Changing a nanobody against a DnaB-like helicase domain

The target is a DNA helicase DnaB-like N-terminal domain-containing protein from Mycoplasmatota.

Target sequence: MAKVLPYHREAEQSVLGIIFLDPKEIVSVIDQLNQEDFFEQGHGLIFSAMKDLFQENLKIDYASVAARLEQTQNLERAGGKKYLFQLA

Starting nanobody, numbered sequentially along the chain: QVQLVESGGGLVQAGGSLRLSCAASRRTSTILEMAWFRQAPGKEREFVAKISWSLGTTTYGDSVKGRFTISRDNAEYLVYLQMDSLKPEDTAVYYCAALVIERTGSRKRLAFYWGQGTQVTVSS

This is the structural model for those sequences.
Amino acid sequence: MAKVLPYHREAEQSVLGIIFLDPKEIVSVIDQLNQEDFFEQGHGLIFSAMKDLFQENLKIDYASVAARLEQTQNLERAGGKKYLFQLA
Amino acid sequence: QVQLVESGGGLVQAGGSLRLSCAASRRTSTILEMAWFRQAPGKEREFVAKISWSLGTTTYGDSVKGRFTISRDNAEYLVYLQMDSLKPEDTAVYYCAALVIERTGSRKRLAFYWGQGTQVTVSS
């Protein structure tokens, strides 16, 4: 029997949560994941914002990620501030 | 695809200790995090502990904090749960879980995999 689920929402939330909990963890995934590897568009947008902040040597936390998403007009598409706070 | 095998469960008296082990068997997936969950009869699955694979950052559920310790052996692909000061309320099936990056053909995805579980019974 195939074990396949169409996507693992919980797993995507967990990866983002790991990075919010300890931003240095992004180093372990930054070269292995891209925005397109996330099934949910919002999760991919959040990850892309985290990558941008990391590459610019800026702090990664709720406030900085929310600001970046708002700056790029992607905050609503990422699920809004409430959802982002719940991930953090 | 990752296969997880738990061991170390059993019967123990309250106040006692047990050490659970979980072995991950696939080298082609990248493990990001491993965790323990538990489920008692008639109750929902409960988070117990997790550890990040790279940095070893740990997180514990409130009901086990201070009594349980999660650890890992990166080289052997093992994760452990040391359970001390056990209570009857800790009686449950304990499940190992792994958060991984999995390749399916030319694509990648994030996935959780679960073991079969191991029974822990704490008698009063």

All structures and outcomes here come from computation and have not been checked by measurement.

Q: The binder's Ile101, in CDR3, rests against the target's Gln32 and Leu33. What happens to binding with Ile101Phe?

A: Predicted binding decreases sharply. The variant has no reliable placement on the target, perhaps because a rigid ring is too bulky for this spot.

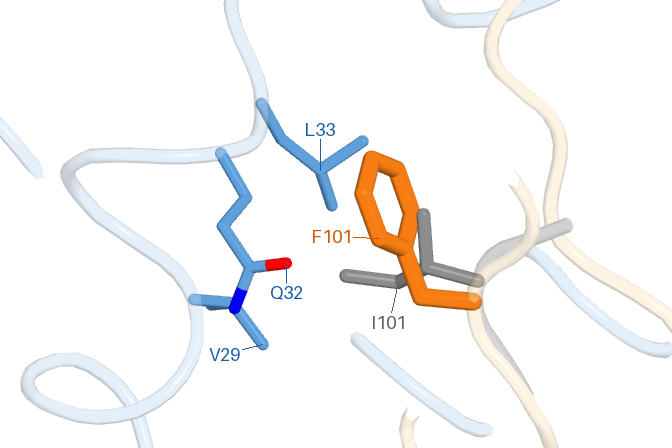
Ile101Phe beside Val29, Gln32 and Leu33, with the old side chain gray, the new one orange and target residues blue. Dashes in these pictures mark polar contacts in a single prediction; the text counts only contacts that most of the models share.

Q: Leu55, in CDR2, lies against the target's Lys24 and Glu25. Is Leu55Met an upgrade?

A: No, it is predicted to be a sideways move. Methionine meets the same residues, so one uncharged, oily side chain seems to substitute for another.

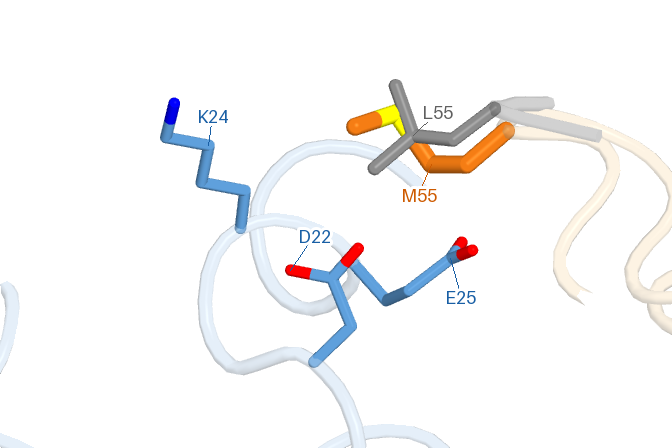
Leu55Met near the target's Asp22, Lys24 and Glu25.

Q: Leu99, in CDR3, contacts Ala11, Ser14 and Val15 on a target helix. What does Leu99Met do to the interaction?

A: It loosens the modelled interaction. Methionine keeps those partners, and the binder's Ser54 gains a hydrogen bond to the target's Ser28, so the contacts do not explain the decline. Branched leucine may simply fit better.

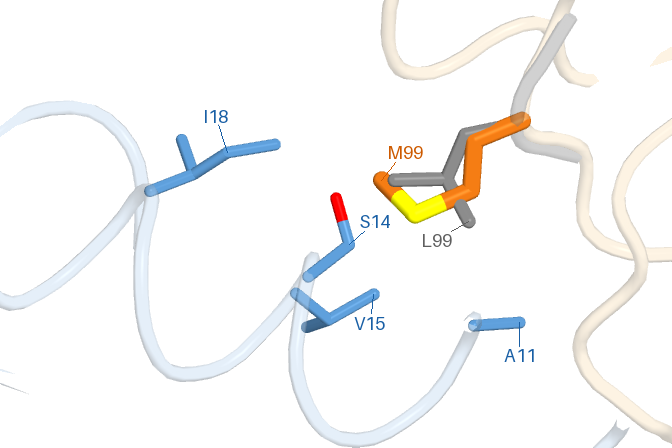
Leu99Met by the target's Ala11, Ser14 and Val15.

Q: Lys108, in CDR3, hydrogen-bonds to the backbone of the target's Gln32 and leans on Asp37. What is the expected effect of Lys108Leu?

A: It is expected to diminish binding greatly, and no dependable bound arrangement emerges. Leucine's side chain can neither donate that hydrogen bond nor offer a positive charge to the aspartate, which probably matters.

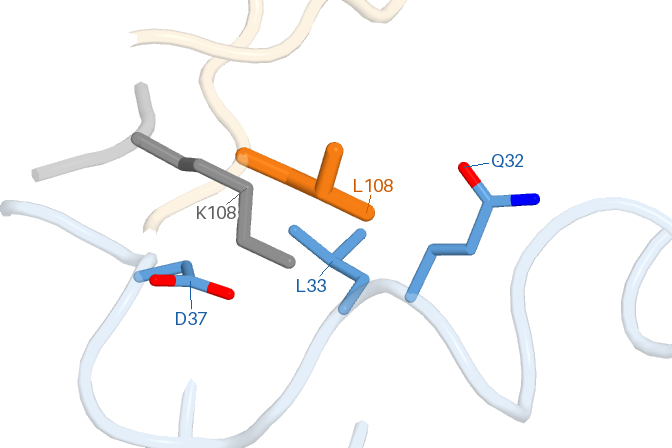
Lys108Leu near the target's Gln32, Leu33 and Asp37.

Q: True or false: replacing Leu55, which lies against the target's Lys24 and Glu25, through Leu55Glu would boost affinity.

A: False; predicted affinity goes down. Glutamate touches Glu25 but loses Lys24. Its negative charge is probably unwelcome so near the target's Asp22 and Glu25.

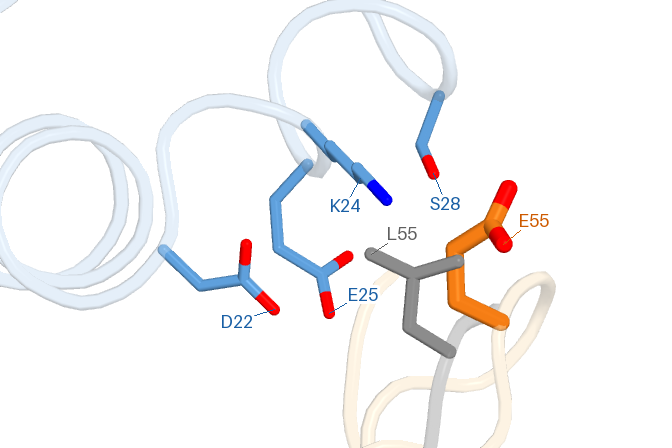
Leu55Glu near the target's Asp22, Lys24 and Glu25.

Q: Glu102, in CDR3, has no lasting contact with the target. What happens with Glu102Asp?

A: Predicted binding stays put. Aspartate makes no lasting contact either, so shortening this side chain while keeping its charge appears to matter little.

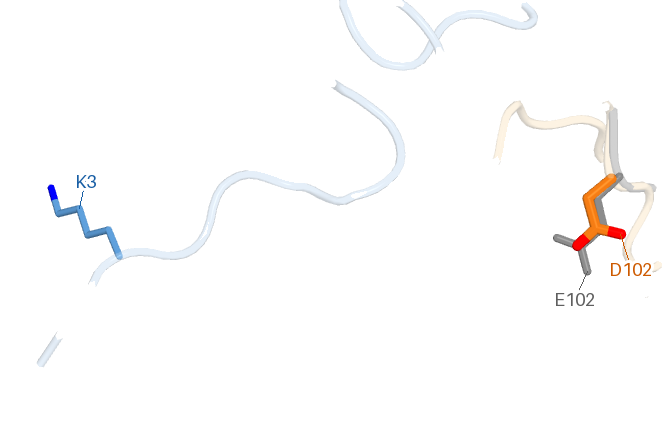
Glu102Asp shown with the target's Lys3.

Q: Leu32, in CDR1, touches the target's Val29. Is Leu32Trp an upgrade?

A: No, the prediction is about level. Tryptophan spreads over the target's Val15, Ile18, Glu25, Ser28 and Val29, and the binder's Glu33 and Lys50 gain hydrogen bonds to the target's Ser14. However, the binder's Leu99 and Phe112 lose Ser14, and its Lys108 loses Asp37. The gains and losses may cancel.

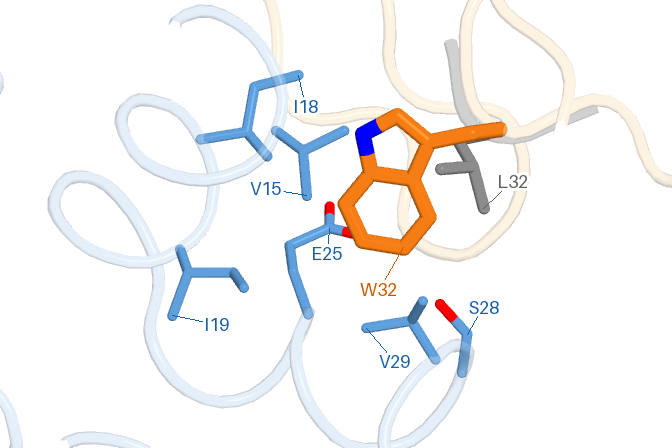
Leu32Trp among the target's Val15, Ile18, Glu25, Ser28 and Val29.

Q: What does Lys108Arg do to the interaction, given lysine's hydrogen bond to the target's Gln32 backbone and its contact with Asp37?

A: It loosens the predicted interaction. Arginine keeps the hydrogen bond but lies against Gln32 instead of Asp37, while the binder's Arg109 and Leu110 pick up the target's His8. Positive charge alone seems insufficient, and lysine's slimmer tip may fit better.

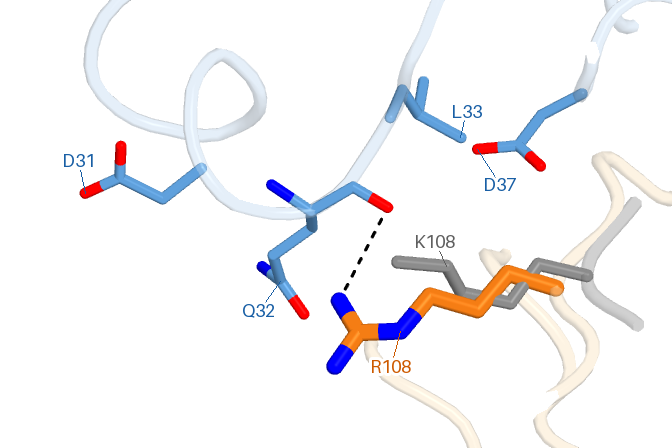
Lys108Arg near the target's Gln32 and Asp37.

Q: Thr30, in CDR1, hydrogen-bonds to the target's Gln32. What is the expected effect of Thr30Val?

A: It is expected to have little effect. Valine, similar in shape but lacking the hydroxyl, only grazes Gln32, and the binder's Lys108 slips from the target's Asp37. Threonine's hydrogen bond appears dispensable.

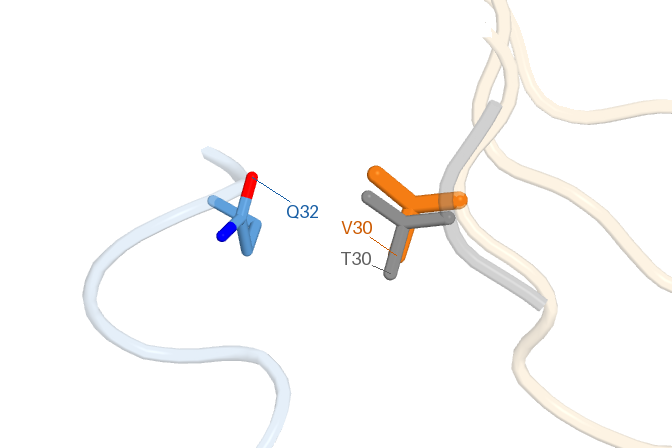
Thr30Val beside the target's Gln32.

Q: Leu110, in CDR3, sits among the target's Ala11, Glu12, Val15, Leu33 and Phe38. True or false: Leu110Met would boost affinity.

A: True, predicted affinity goes up, and this variant becomes the best design so far. Methionine keeps the same neighbours, while the binder's Thr30 settles against the target's Gln32 and its Arg109 against His8. A flexible, unbranched chain may fit this largely hydrophobic pocket more comfortably.

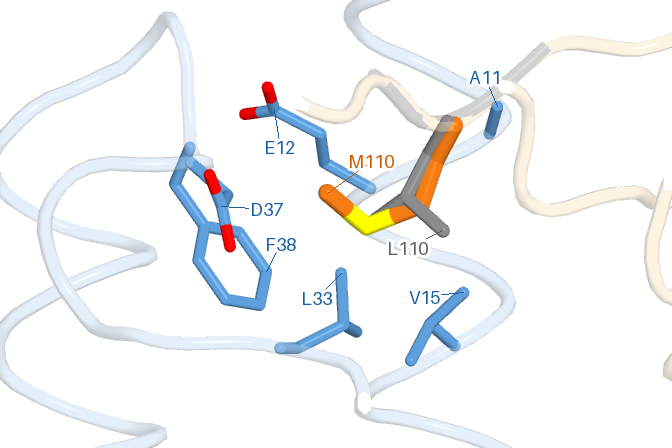
Leu110Met among the target's Ala11, Glu12, Val15, Leu33 and Phe38.

Q: With Met110 in place, what happens if Leu55Gly removes the side chain lying against the target's Lys24 and Glu25?

A: Predicted binding stays about the same. Glycine hydrogen-bonds to Glu25 through its own backbone, which may offset the lost packing. A hydrophobic side chain seems optional here.

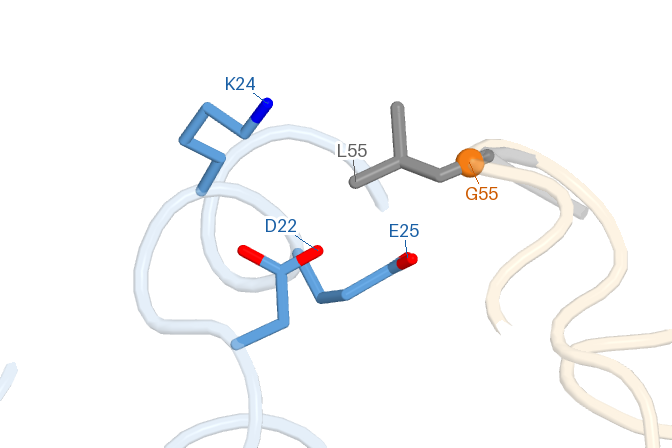
Leu55Gly near the target's Asp22, Lys24 and Glu25.

Q: Phe112, in CDR3, covers the target's Glu10, Ala11 and Ser14. Is Phe112Ile an upgrade over the best design so far?

A: Yes, it is a predicted upgrade, and it is carried forward with Met110. Isoleucine keeps Glu10 and Ala11 but gives up Ser14. No added contact explains the gain, though a compact side chain may sit more easily against this helix.

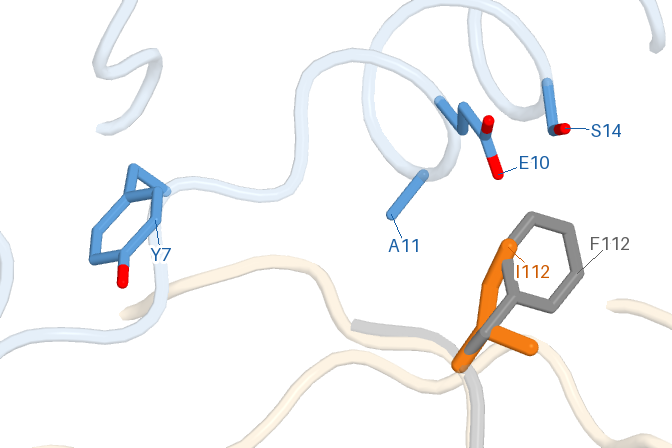
Phe112Ile by the target's Glu10, Ala11 and Ser14.

Q: Arg109, in CDR3, has no persistent hold on the target in the best design so far. What does Arg109Tyr do to the interaction?

A: Nothing notable; the modelled interaction holds. Tyrosine only brushes the target's His8 and Asp37. The binder's Thr57 gains a hydrogen bond to the target's Asp22, while its Arg107 loses one to the Glu36 backbone and its Thr30 eases off Gln32. Position 109 appears peripheral.

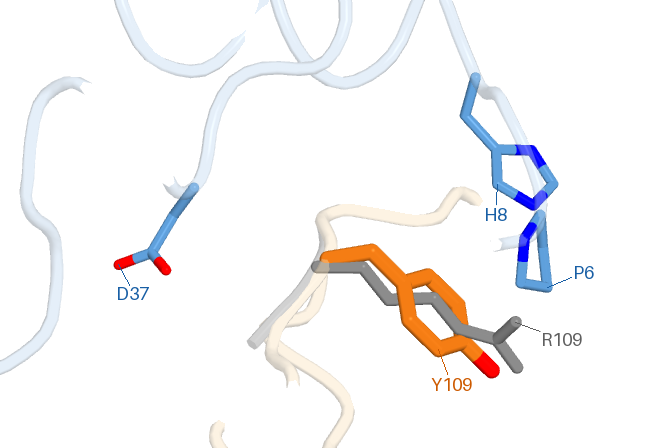
Arg109Tyr near the target's Pro6, His8 and Asp37.

Q: Leu55 still rests on the target's Lys24 and Glu25. What is the expected effect of Leu55Asp?

A: It is expected to diminish binding. Aspartate forms a salt bridge with Lys24, and the binder's Ser54 gains a hydrogen bond to Glu25, but the new charge sits close to the target's acidic Asp22 and Glu25. Repulsion would explain why both acids do worse here while methionine and glycine are tolerated.

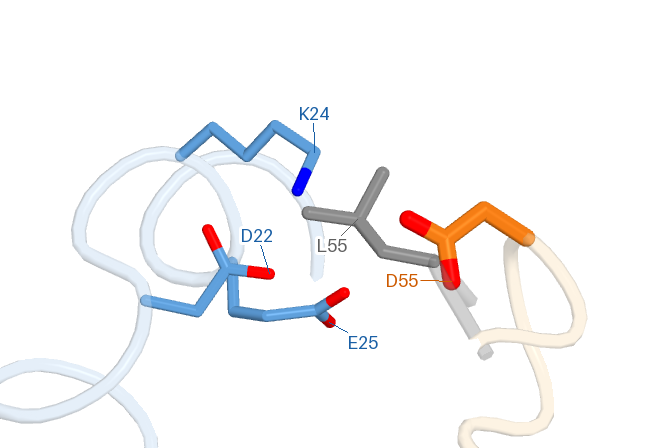
Leu55Asp near the target's Asp22, Lys24 and Glu25.

Q: Ser54, in CDR2, only skims the target's Glu25 and Ser28. True or false: Ser54Thr would boost affinity.

A: False; predicted affinity stays level. Threonine hydrogen-bonds to Ser28, but such a bond may be worth little when it merely replaces one to water.

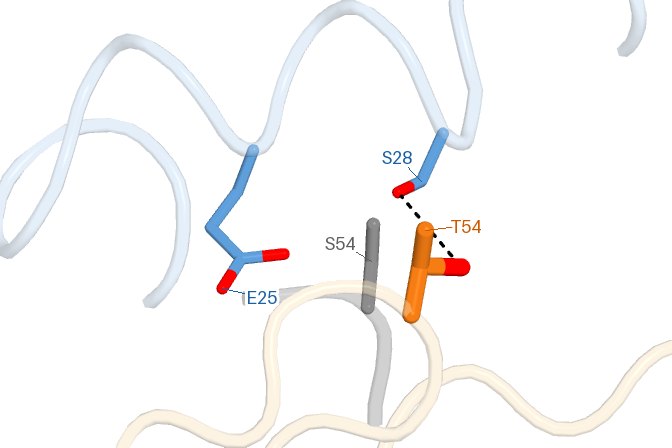
Ser54Thr beside the target's Glu25 and Ser28.

Q: What happens if the same serine, in light contact with the target's Glu25 and Ser28, undergoes Ser54Phe?

A: Predicted binding increases, and Phe54 joins Met110 and Ile112 in the best design so far. The ring lies against the target's Val27 and Ser28, and the binder's Leu55 gains contact with Asp22. Phenylalanine probably covers nonpolar surface that serine and threonine cannot reach.

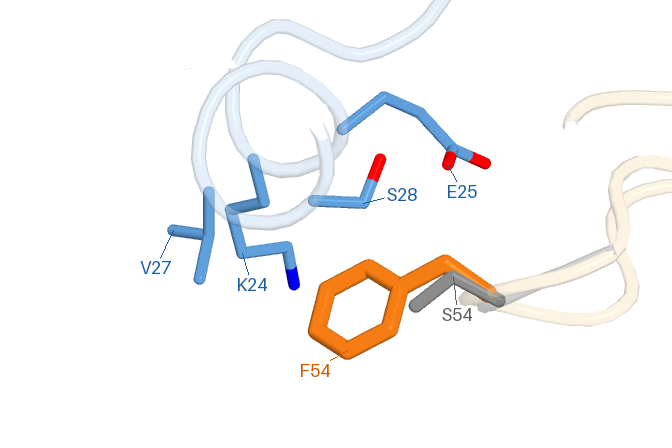
Ser54Phe by the target's Glu25, Val27 and Ser28.

Q: Ser52, in CDR2, hydrogen-bonds to the target's Glu25. Is Ser52His an upgrade?

A: No, it is a large predicted downgrade. Histidine keeps a hydrogen bond to Glu25 and presses against it, but the binder shifts. Its Leu32, Phe54 and Leu55 lose the target's Val15, Val27 and Lys24, respectively. There seems to be too little room for a ring.

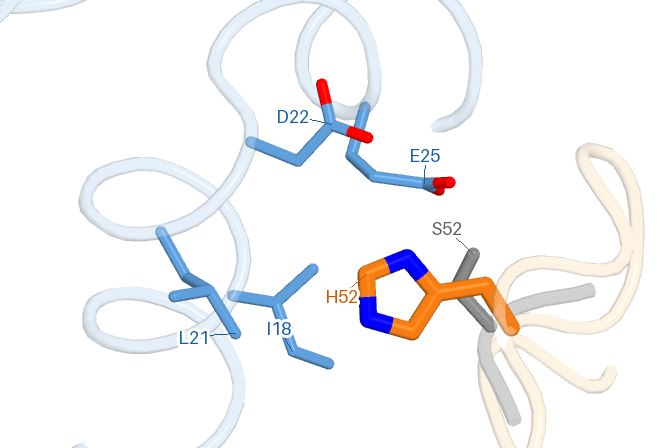
Ser52His near the target's Ile18, Leu21, Asp22 and Glu25.

Q: Phe54 lies against the target's Val27 and Ser28. What does Phe54Ile do to the interaction?

A: It loosens the predicted interaction. Isoleucine loses Val27 and scarcely reaches Ser28. The binder's Leu32, Leu55 and Ile101 also lose the target's Val15, Asp22 and Val29, respectively, although its Arg109 gains His8. The ring's reach and flat shape probably matter beyond hydrophobicity alone.

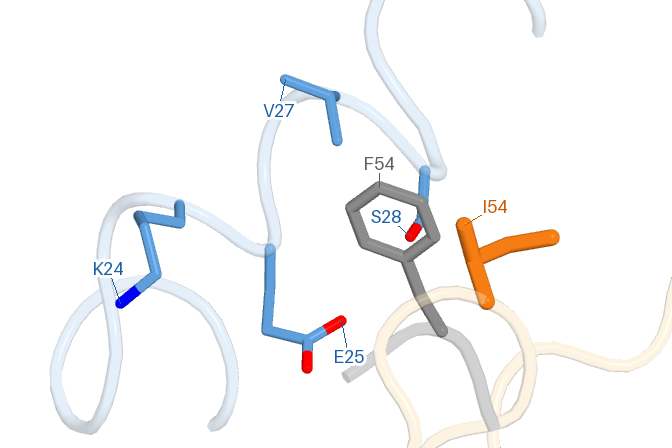
Phe54Ile by the target's Val27 and Ser28.

Q: Glu33, in CDR1, rests against the target's Ile18. What is the expected effect of Glu33Asp?

A: It is expected to diminish binding. Aspartate still touches Ile18, and the binder's Arg109 gains the target's His8, but its Leu32 and Leu55 lose Val15 and Asp22. The shorter chain may bring its charge too near a nonpolar surface.

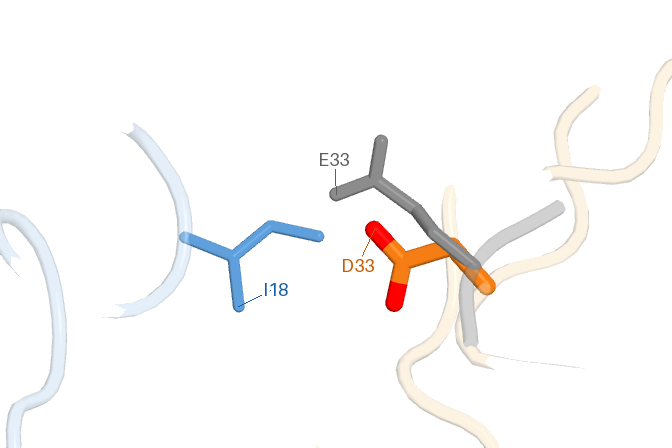
Glu33Asp beside the target's Ile18.

The best design overall carries Ser54Phe/Leu110Met/Phe112Ile. It is predicted to bind far better than the starting nanobody, with a confidently modelled interface.

Final sequence: QVQLVESGGGLVQAGGSLRLSCAASRRTSTILEMAWFRQAPGKEREFVAKISWFLGTTTYGDSVKGRFTISRDNAEYLVYLQMDSLKPEDTAVYYCAALVIERTGSRKRMAIYWGQGTQVTVSS

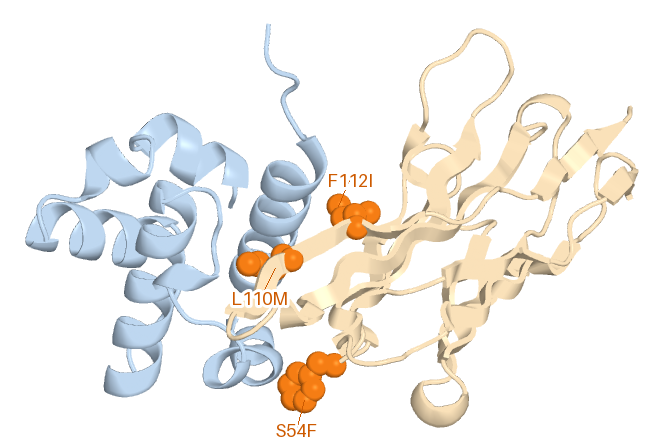
The final complex, with the target pale blue, the binder pale orange and the side chains that differ from the start as orange spheres.

The predictions favor well-fitted hydrophobic side chains in CDR3. Methionine at 110 suits the pocket around the target's Val15, Leu33 and Phe38, while leucine is preferred at 99, against Ala11, Ser14 and Val15. Isoleucine does better than phenylalanine both at 101, by the target's Val29, Gln32 and Leu33, and at 112, by Glu10 and Ala11. Lysine at 108, reaching the target's Gln32 backbone and Asp37, is favored over leucine and arginine.

In CDR2, they favor a small serine at 52 to hydrogen-bond with the target's Glu25, and an aromatic ring at 54 to cover Val27 and Ser28. In CDR1, glutamate at 33 is preferred to aspartate against the target's Ile18. Binder positions 30, 32, 102 and 109 tolerate the changes tried, as does 55 when it stays uncharged. The main things the predictions advise against are rings at 52 and 101, replacing Lys108, and a negative charge at 55 beside the target's Asp22 and Glu25.